The target was large ribosomal subunit protein uL29 from Pseudomonadota: MKASDLREKAVAELEQELVALRKEQFNLRMQMGSGQGVRPHLFNEARKNIARVKTVIAEKQQASKAS

The starting antibody Fv, numbered sequentially along each chain, was: VH: QVQLVQSGAEVKKPGSSVKVSCKASGGNFAEPHIAYSWVRQAPGQGLEWMGGIVPSNGIINYAQKFQGRVTITADESTSTAYMELSSLRSEDTAVYYCARLVFLNRFDVWGQGTTVTVSS VL: DIQMTQSPSSVSTSVGDRVTITCRASQDISDELAWYQQKPGKAPKLLIYDATKLYSGVPSRFSGSGSGTDFTLTISTLQPEDFATYYCQQVLSPPFTFGGGTKVDIK

All structures and binding changes here were computed, and none was confirmed by measurement.

The first trial put threonine in place of VH Val102, in CDR-H3, and affinity was predicted to rise. Both side chains only grazed target Phe26, so the contacts did not explain the gain. This variant became the reference, the design to beat.

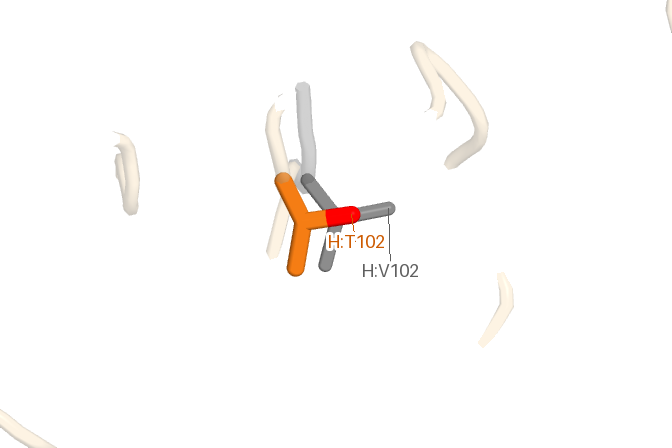
Threonine in place of VH Val102, with no target residue near enough to draw; close-ups show old side chains gray, new ones orange and target residues blue. In every panel, a dashed line is a polar contact in that particular model; some don't hold up in repeat predictions, and the text doesn't count them.

With tyrosine in place of VH Ile60 and methionine in place of VH Phe103, predicted binding came out far weaker. Phe103 had lain against target Val19, Arg22, Lys23 and Phe26; methionine kept only the last two, and the salt bridge from VL Asp50 to target Arg22 disappeared. Tyr60 merely brushed the target. I suspected the lost ring, although the swaps were not separated.

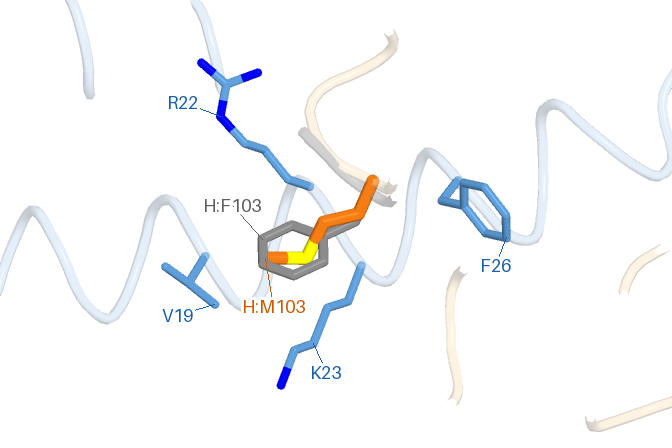
Methionine in place of VH Phe103, with target Val19, Arg22, Lys23 and Phe26.

Threonine in place of VH Ile34, in CDR-H1, registered as probably neutral for affinity. Either residue only skimmed target Phe26, leaving little to gain or lose.

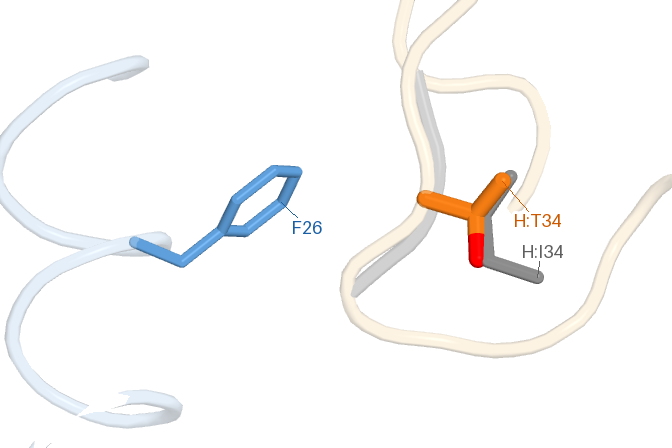
Threonine in place of VH Ile34, with target Phe26.

Leucine in place of VH Asn61 and threonine in place of VL Val91 kept modelled affinity at the reference level. Leucine traded hydrogen bonds to the backbone of target Met30 and Ser34 for packing on Met30, Gly33 and Ser34, perhaps an even exchange. VL residue 91 still bonded to target Arg29 through its backbone.

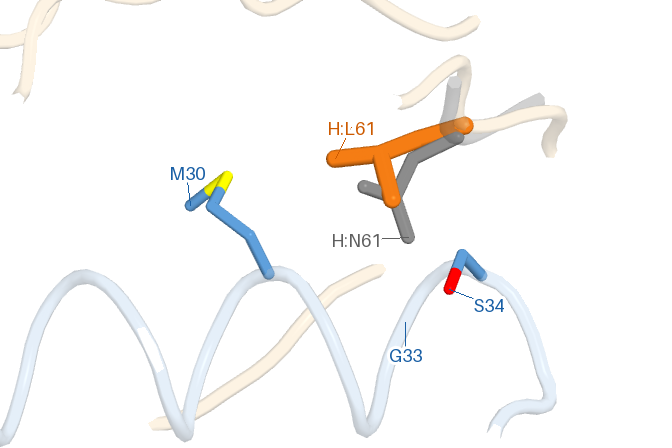
Leucine in place of VH Asn61, with target Met30, Gly33 and Ser34.

A variant with valine in place of VH Ile59 and, in VL, valine for Asp31, glutamate for Asp50 and aspartate for Pro94 was predicted to bind less strongly. Val59 stayed on target Met30. Val31 gave up the salt bridge to target Lys54, though Glu50 reached both Lys54 and Arg22. Asp94 lost proline's packing on target Arg29 and Gly33, and Arg29 also lost its bonds to VL Glu32 and Val91. That loosening was a plausible cause.

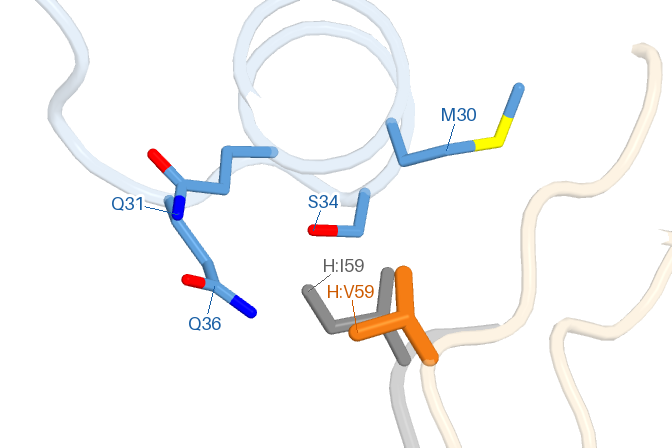
Valine in place of VH Ile59, with target Met30, Gln31, Ser34 and Gln36.

Isoleucine in place of VH Thr102 made a far poorer binder in the prediction. It too only grazed target Phe26, and neighboring residues actually gained contacts, so the interface offered no explanation. Since threonine also beat valine, the loop may have preferred a small polar residue here.

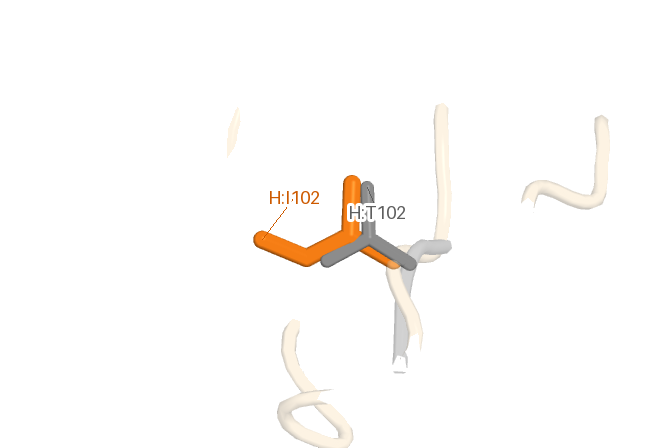
Isoleucine in place of VH Thr102, with no target residue near enough to draw.

In silico, valine in place of VH Ile60, in CDR-H2, left affinity about unchanged. Both residues sat at the fringe, hardly reaching target Ser34.

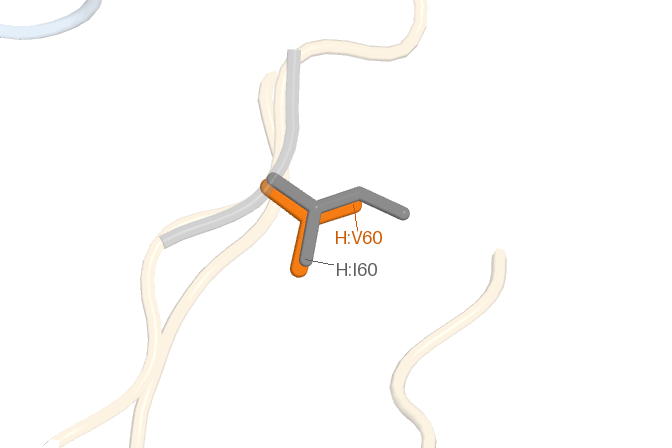
Valine in place of VH Ile60, with target residues too distant to draw.

With leucine in place of VH Thr102 and, in VL, serine for Leu92 and leucine for both Pro94 and Phe96, computed binding came out far weaker. Ser92 kept the backbone bond to target Arg29 but lost the packing on Phe43. Leu94 made only glancing contacts, and Leu96 lost the ring's hold on target Arg29 and Met30. Thinner CDR-L3 packing could have contributed, as could another hydrophobic residue at VH 102, now out of steady contact.

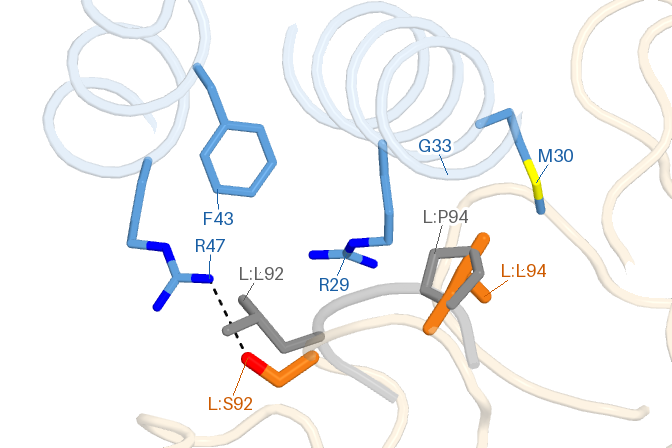
Serine in place of VL Leu92 and leucine in place of VL Pro94, with target Arg29, Met30, Gly33, Phe43 and Arg47.

Isoleucine in place of VH His33 and phenylalanine in place of VH Ile34 pointed to a possible affinity loss in the model. Histidine had packed on target Lys23 and Phe26 and hydrogen bonded to Asn27. Isoleucine, with no polar group, kept only Lys23, while Phe34 stayed peripheral, making the histidine the likelier loss.

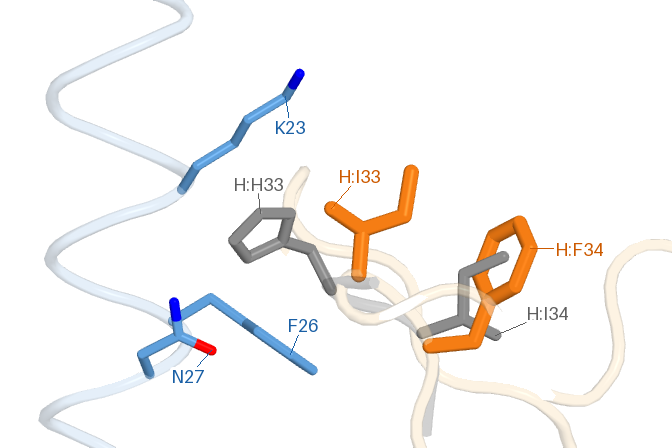
Isoleucine in place of VH His33 and phenylalanine in place of VH Ile34, with target Lys23, Phe26 and Asn27.

Against the reference, asparagine in place of VH Leu101 and proline in place of VL Asp50 lowered predicted affinity. Asn101, like leucine, only brushed target Phe26 and Met30, but proline could not keep the salt bridge to target Arg22. Target Arg29 also lost its hydrogen bond from VH Asn105 and had the positive VH Arg106 nearby, suggesting poorer electrostatics.

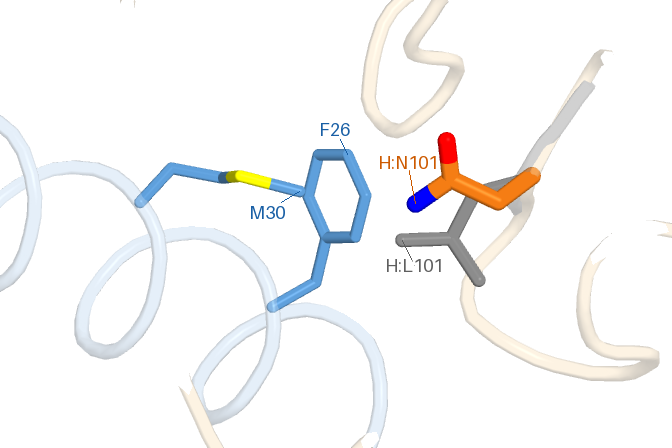
Asparagine in place of VH Leu101, with target Phe26 and Met30.

The variant with valine in place of VH Ala35 and tyrosine in place of VH Leu101 seemed, by computation, to bind less strongly. Yet both new residues packed on target Phe26 and Met30, and the tyrosine hydrogen bonded to target Arg29. The added contacts did not explain the loss; enlarging both residues may have crowded the patch.

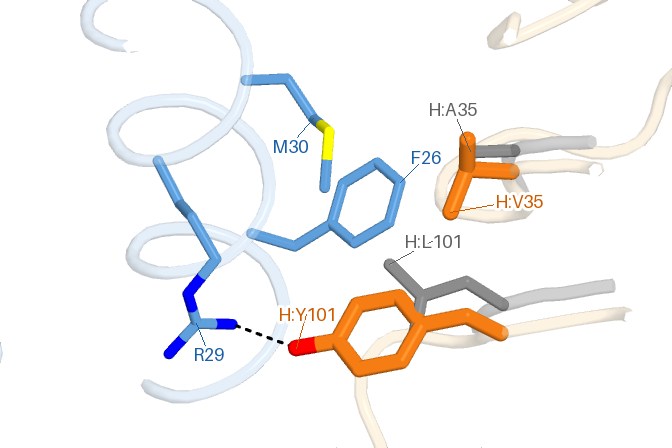
Tyrosine in place of VH Leu101 and valine in place of VH Ala35, with target Phe26, Arg29 and Met30.

Phenylalanine in place of VL Val91 made a poorer predicted binder. Its backbone bond to target Arg29 survived, but VH Ala35 and Val54 came off target Phe26, VH Asn105 let go of Arg29, and VH Arg106 approached the like-charged target Arg22. The bulky ring presumably disturbed the neighboring VH loops.

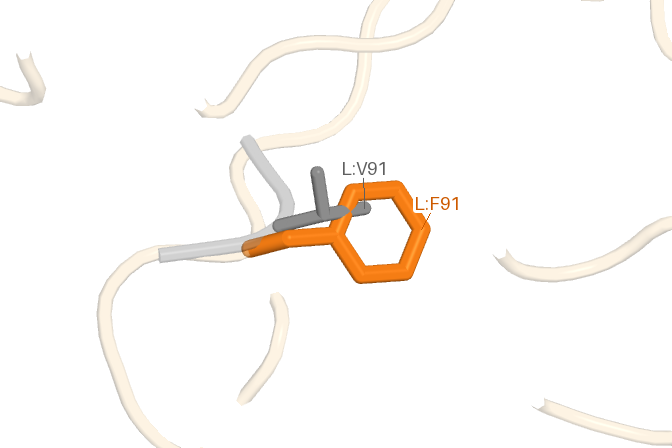
Phenylalanine in place of VL Val91, with no target residue near enough to draw.

In silico, lysine in place of VH His33 and leucine in place of VH Phe103 lowered affinity sharply. Lysine preserved the histidine's contacts, though it put a positive charge beside target Lys23. Leucine held only target Arg22 of the ring's four partners. Again, a large drop accompanied removal of Phe103, and again another swap came with it.

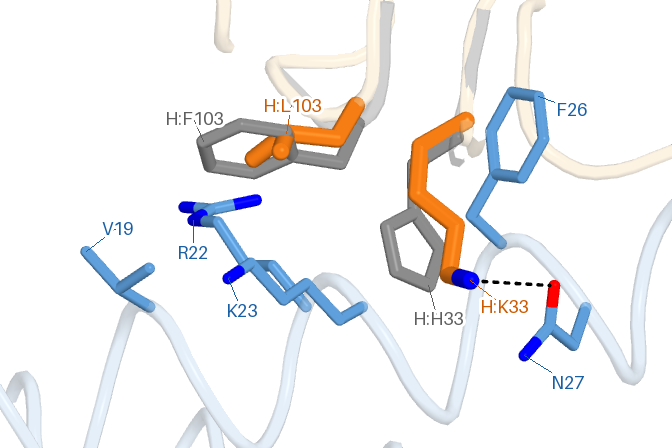
Lysine in place of VH His33 and leucine in place of VH Phe103, with target Val19, Arg22, Lys23, Phe26 and Asn27.

With aspartate in place of VL Ser30 and tyrosine in place of VL Glu32, both in CDR-L1, predicted binding came out stronger. Serine had scarcely reached target Arg47, whereas aspartate formed a salt bridge with it, and the VL Asp28 backbone bonded to it too. Tyrosine packed against and hydrogen bonded to target Gln25. These gains apparently outweighed losing the Glu32 salt bridge and VL Val91 backbone bond to target Arg29. Both swaps entered the reference.

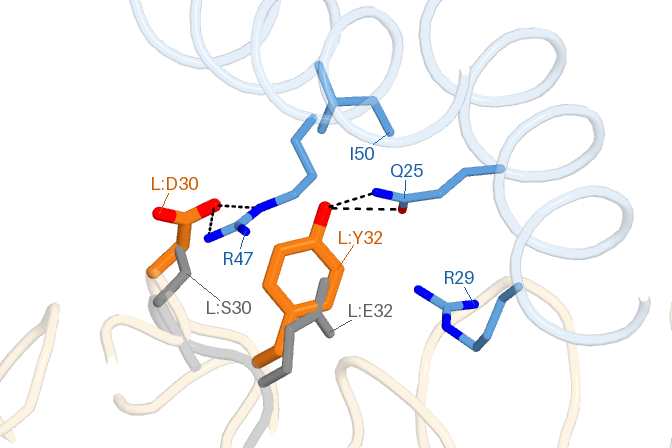
Tyrosine in place of VL Glu32 and aspartate in place of VL Ser30, with target Gln25, Arg29, Arg47 and Ile50.

Valine in place of VH Ile59 and isoleucine in place of VL Phe96 registered as likely to leave affinity unchanged. Valine still covered target Met30, but Ile96 lost steady contact and VH Asn61 released target Ser34. A new salt bridge from VL Asp28 to target Arg47 and the restored VL Val91 bond may have compensated.

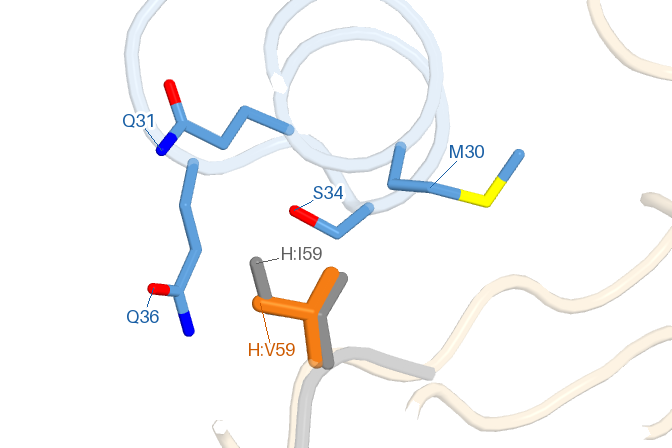
Valine in place of VH Ile59, with target Met30, Gln31, Ser34 and Gln36.

Phenylalanine in place of VH Leu101 and, in VL, serine for Thr52 and leucine for both Ser93 and Pro94 raised modelled affinity above the reference. Phe101 extended the packing from target Phe26 to Met30, which VL Phe96 relinquished. Leu93 reached target Phe43, which serine had not, Leu94 stayed on Arg29 as proline had, and residue 52 remained out of contact. VL Asp28 also gained its salt bridge and VL Val91 its backbone bond. Broader hydrophobic coverage probably helped, though no swap was isolated. All four were carried forward.

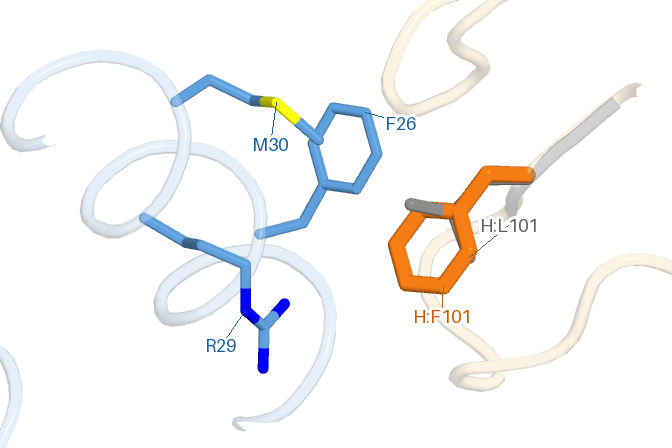
Phenylalanine in place of VH Leu101, with target Phe26, Arg29 and Met30.

A variant with threonine in place of VH Ile59, aspartate for VH Asn61, isoleucine for VL Leu93 and phenylalanine for VL Leu94 was expected to bind less strongly. Thr59 and Ile93 kept their partners, and Phe94 added target Met30 and Gly33. Asp61, however, lost the hydrogen bonds to the backbone of target Met30 and Ser34. Unlike leucine earlier, it brought charge and no extra packing, which may explain the decline.

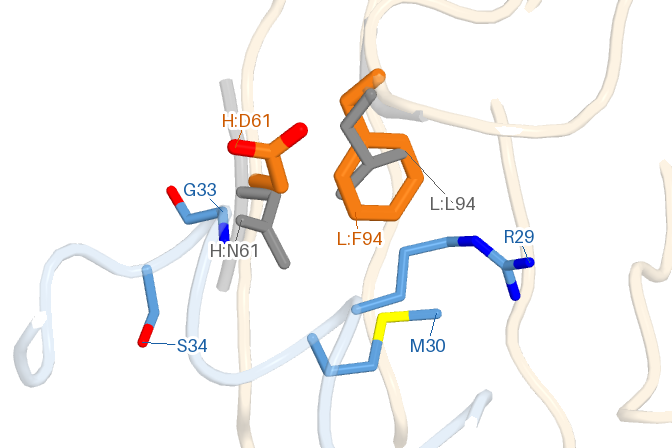
Aspartate in place of VH Asn61 and phenylalanine in place of VL Leu94, with target Arg29, Met30, Gly33 and Ser34.

The best design therefore came from the sixteenth trial, with VH Phe101 and Thr102 and VL Asp30, Tyr32, Ser52, Leu93 and Leu94. It had a confidently modelled interface and was predicted to bind far better than the start: VH: QVQLVQSGAEVKKPGSSVKVSCKASGGNFAEPHIAYSWVRQAPGQGLEWMGGIVPSNGIINYAQKFQGRVTITADESTSTAYMELSSLRSEDTAVYYCARFTFLNRFDVWGQGTTVTVSS VL: DIQMTQSPSSVSTSVGDRVTITCRASQDIDDYLAWYQQKPGKAPKLLIYDASKLYSGVPSRFSGSGSGTDFTLTISTLQPEDFATYYCQQVLLLPFTFGGGTKVDIK

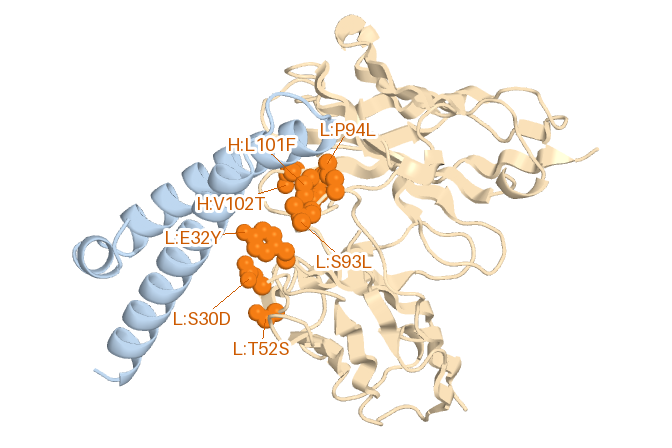
The final complex, with the target pale blue, the binder pale orange and side chains that differ from the start as orange spheres.

Overall, the predictions favored hydrophobic cover for the helical face around target Phe26 and Met30: aromatic rings at VH 101 and 103, supported by VH Ala35, Val54 and Ile59, with VH His33 bonding to target Asn27. They favored leucines at VL 92 and 93 against target Phe43, tyrosine at VL 32 against Gln25, and aspartates at VL 28, 30, 31 and 50 facing target Arg47, Lys54 and Arg22. Target Arg29 was held by VH Asn105 and the CDR-L3 backbone, and VH 102 did best as threonine despite minimal contact.

The clearest things to avoid, each tested alone, were isoleucine at VH 102 and a bulky ring at VL 91. Replacing VH Phe103 or His33, removing the acid at VL 50 or putting one at VH 61 also looked unfavorable in the models, though only in combination with other swaps.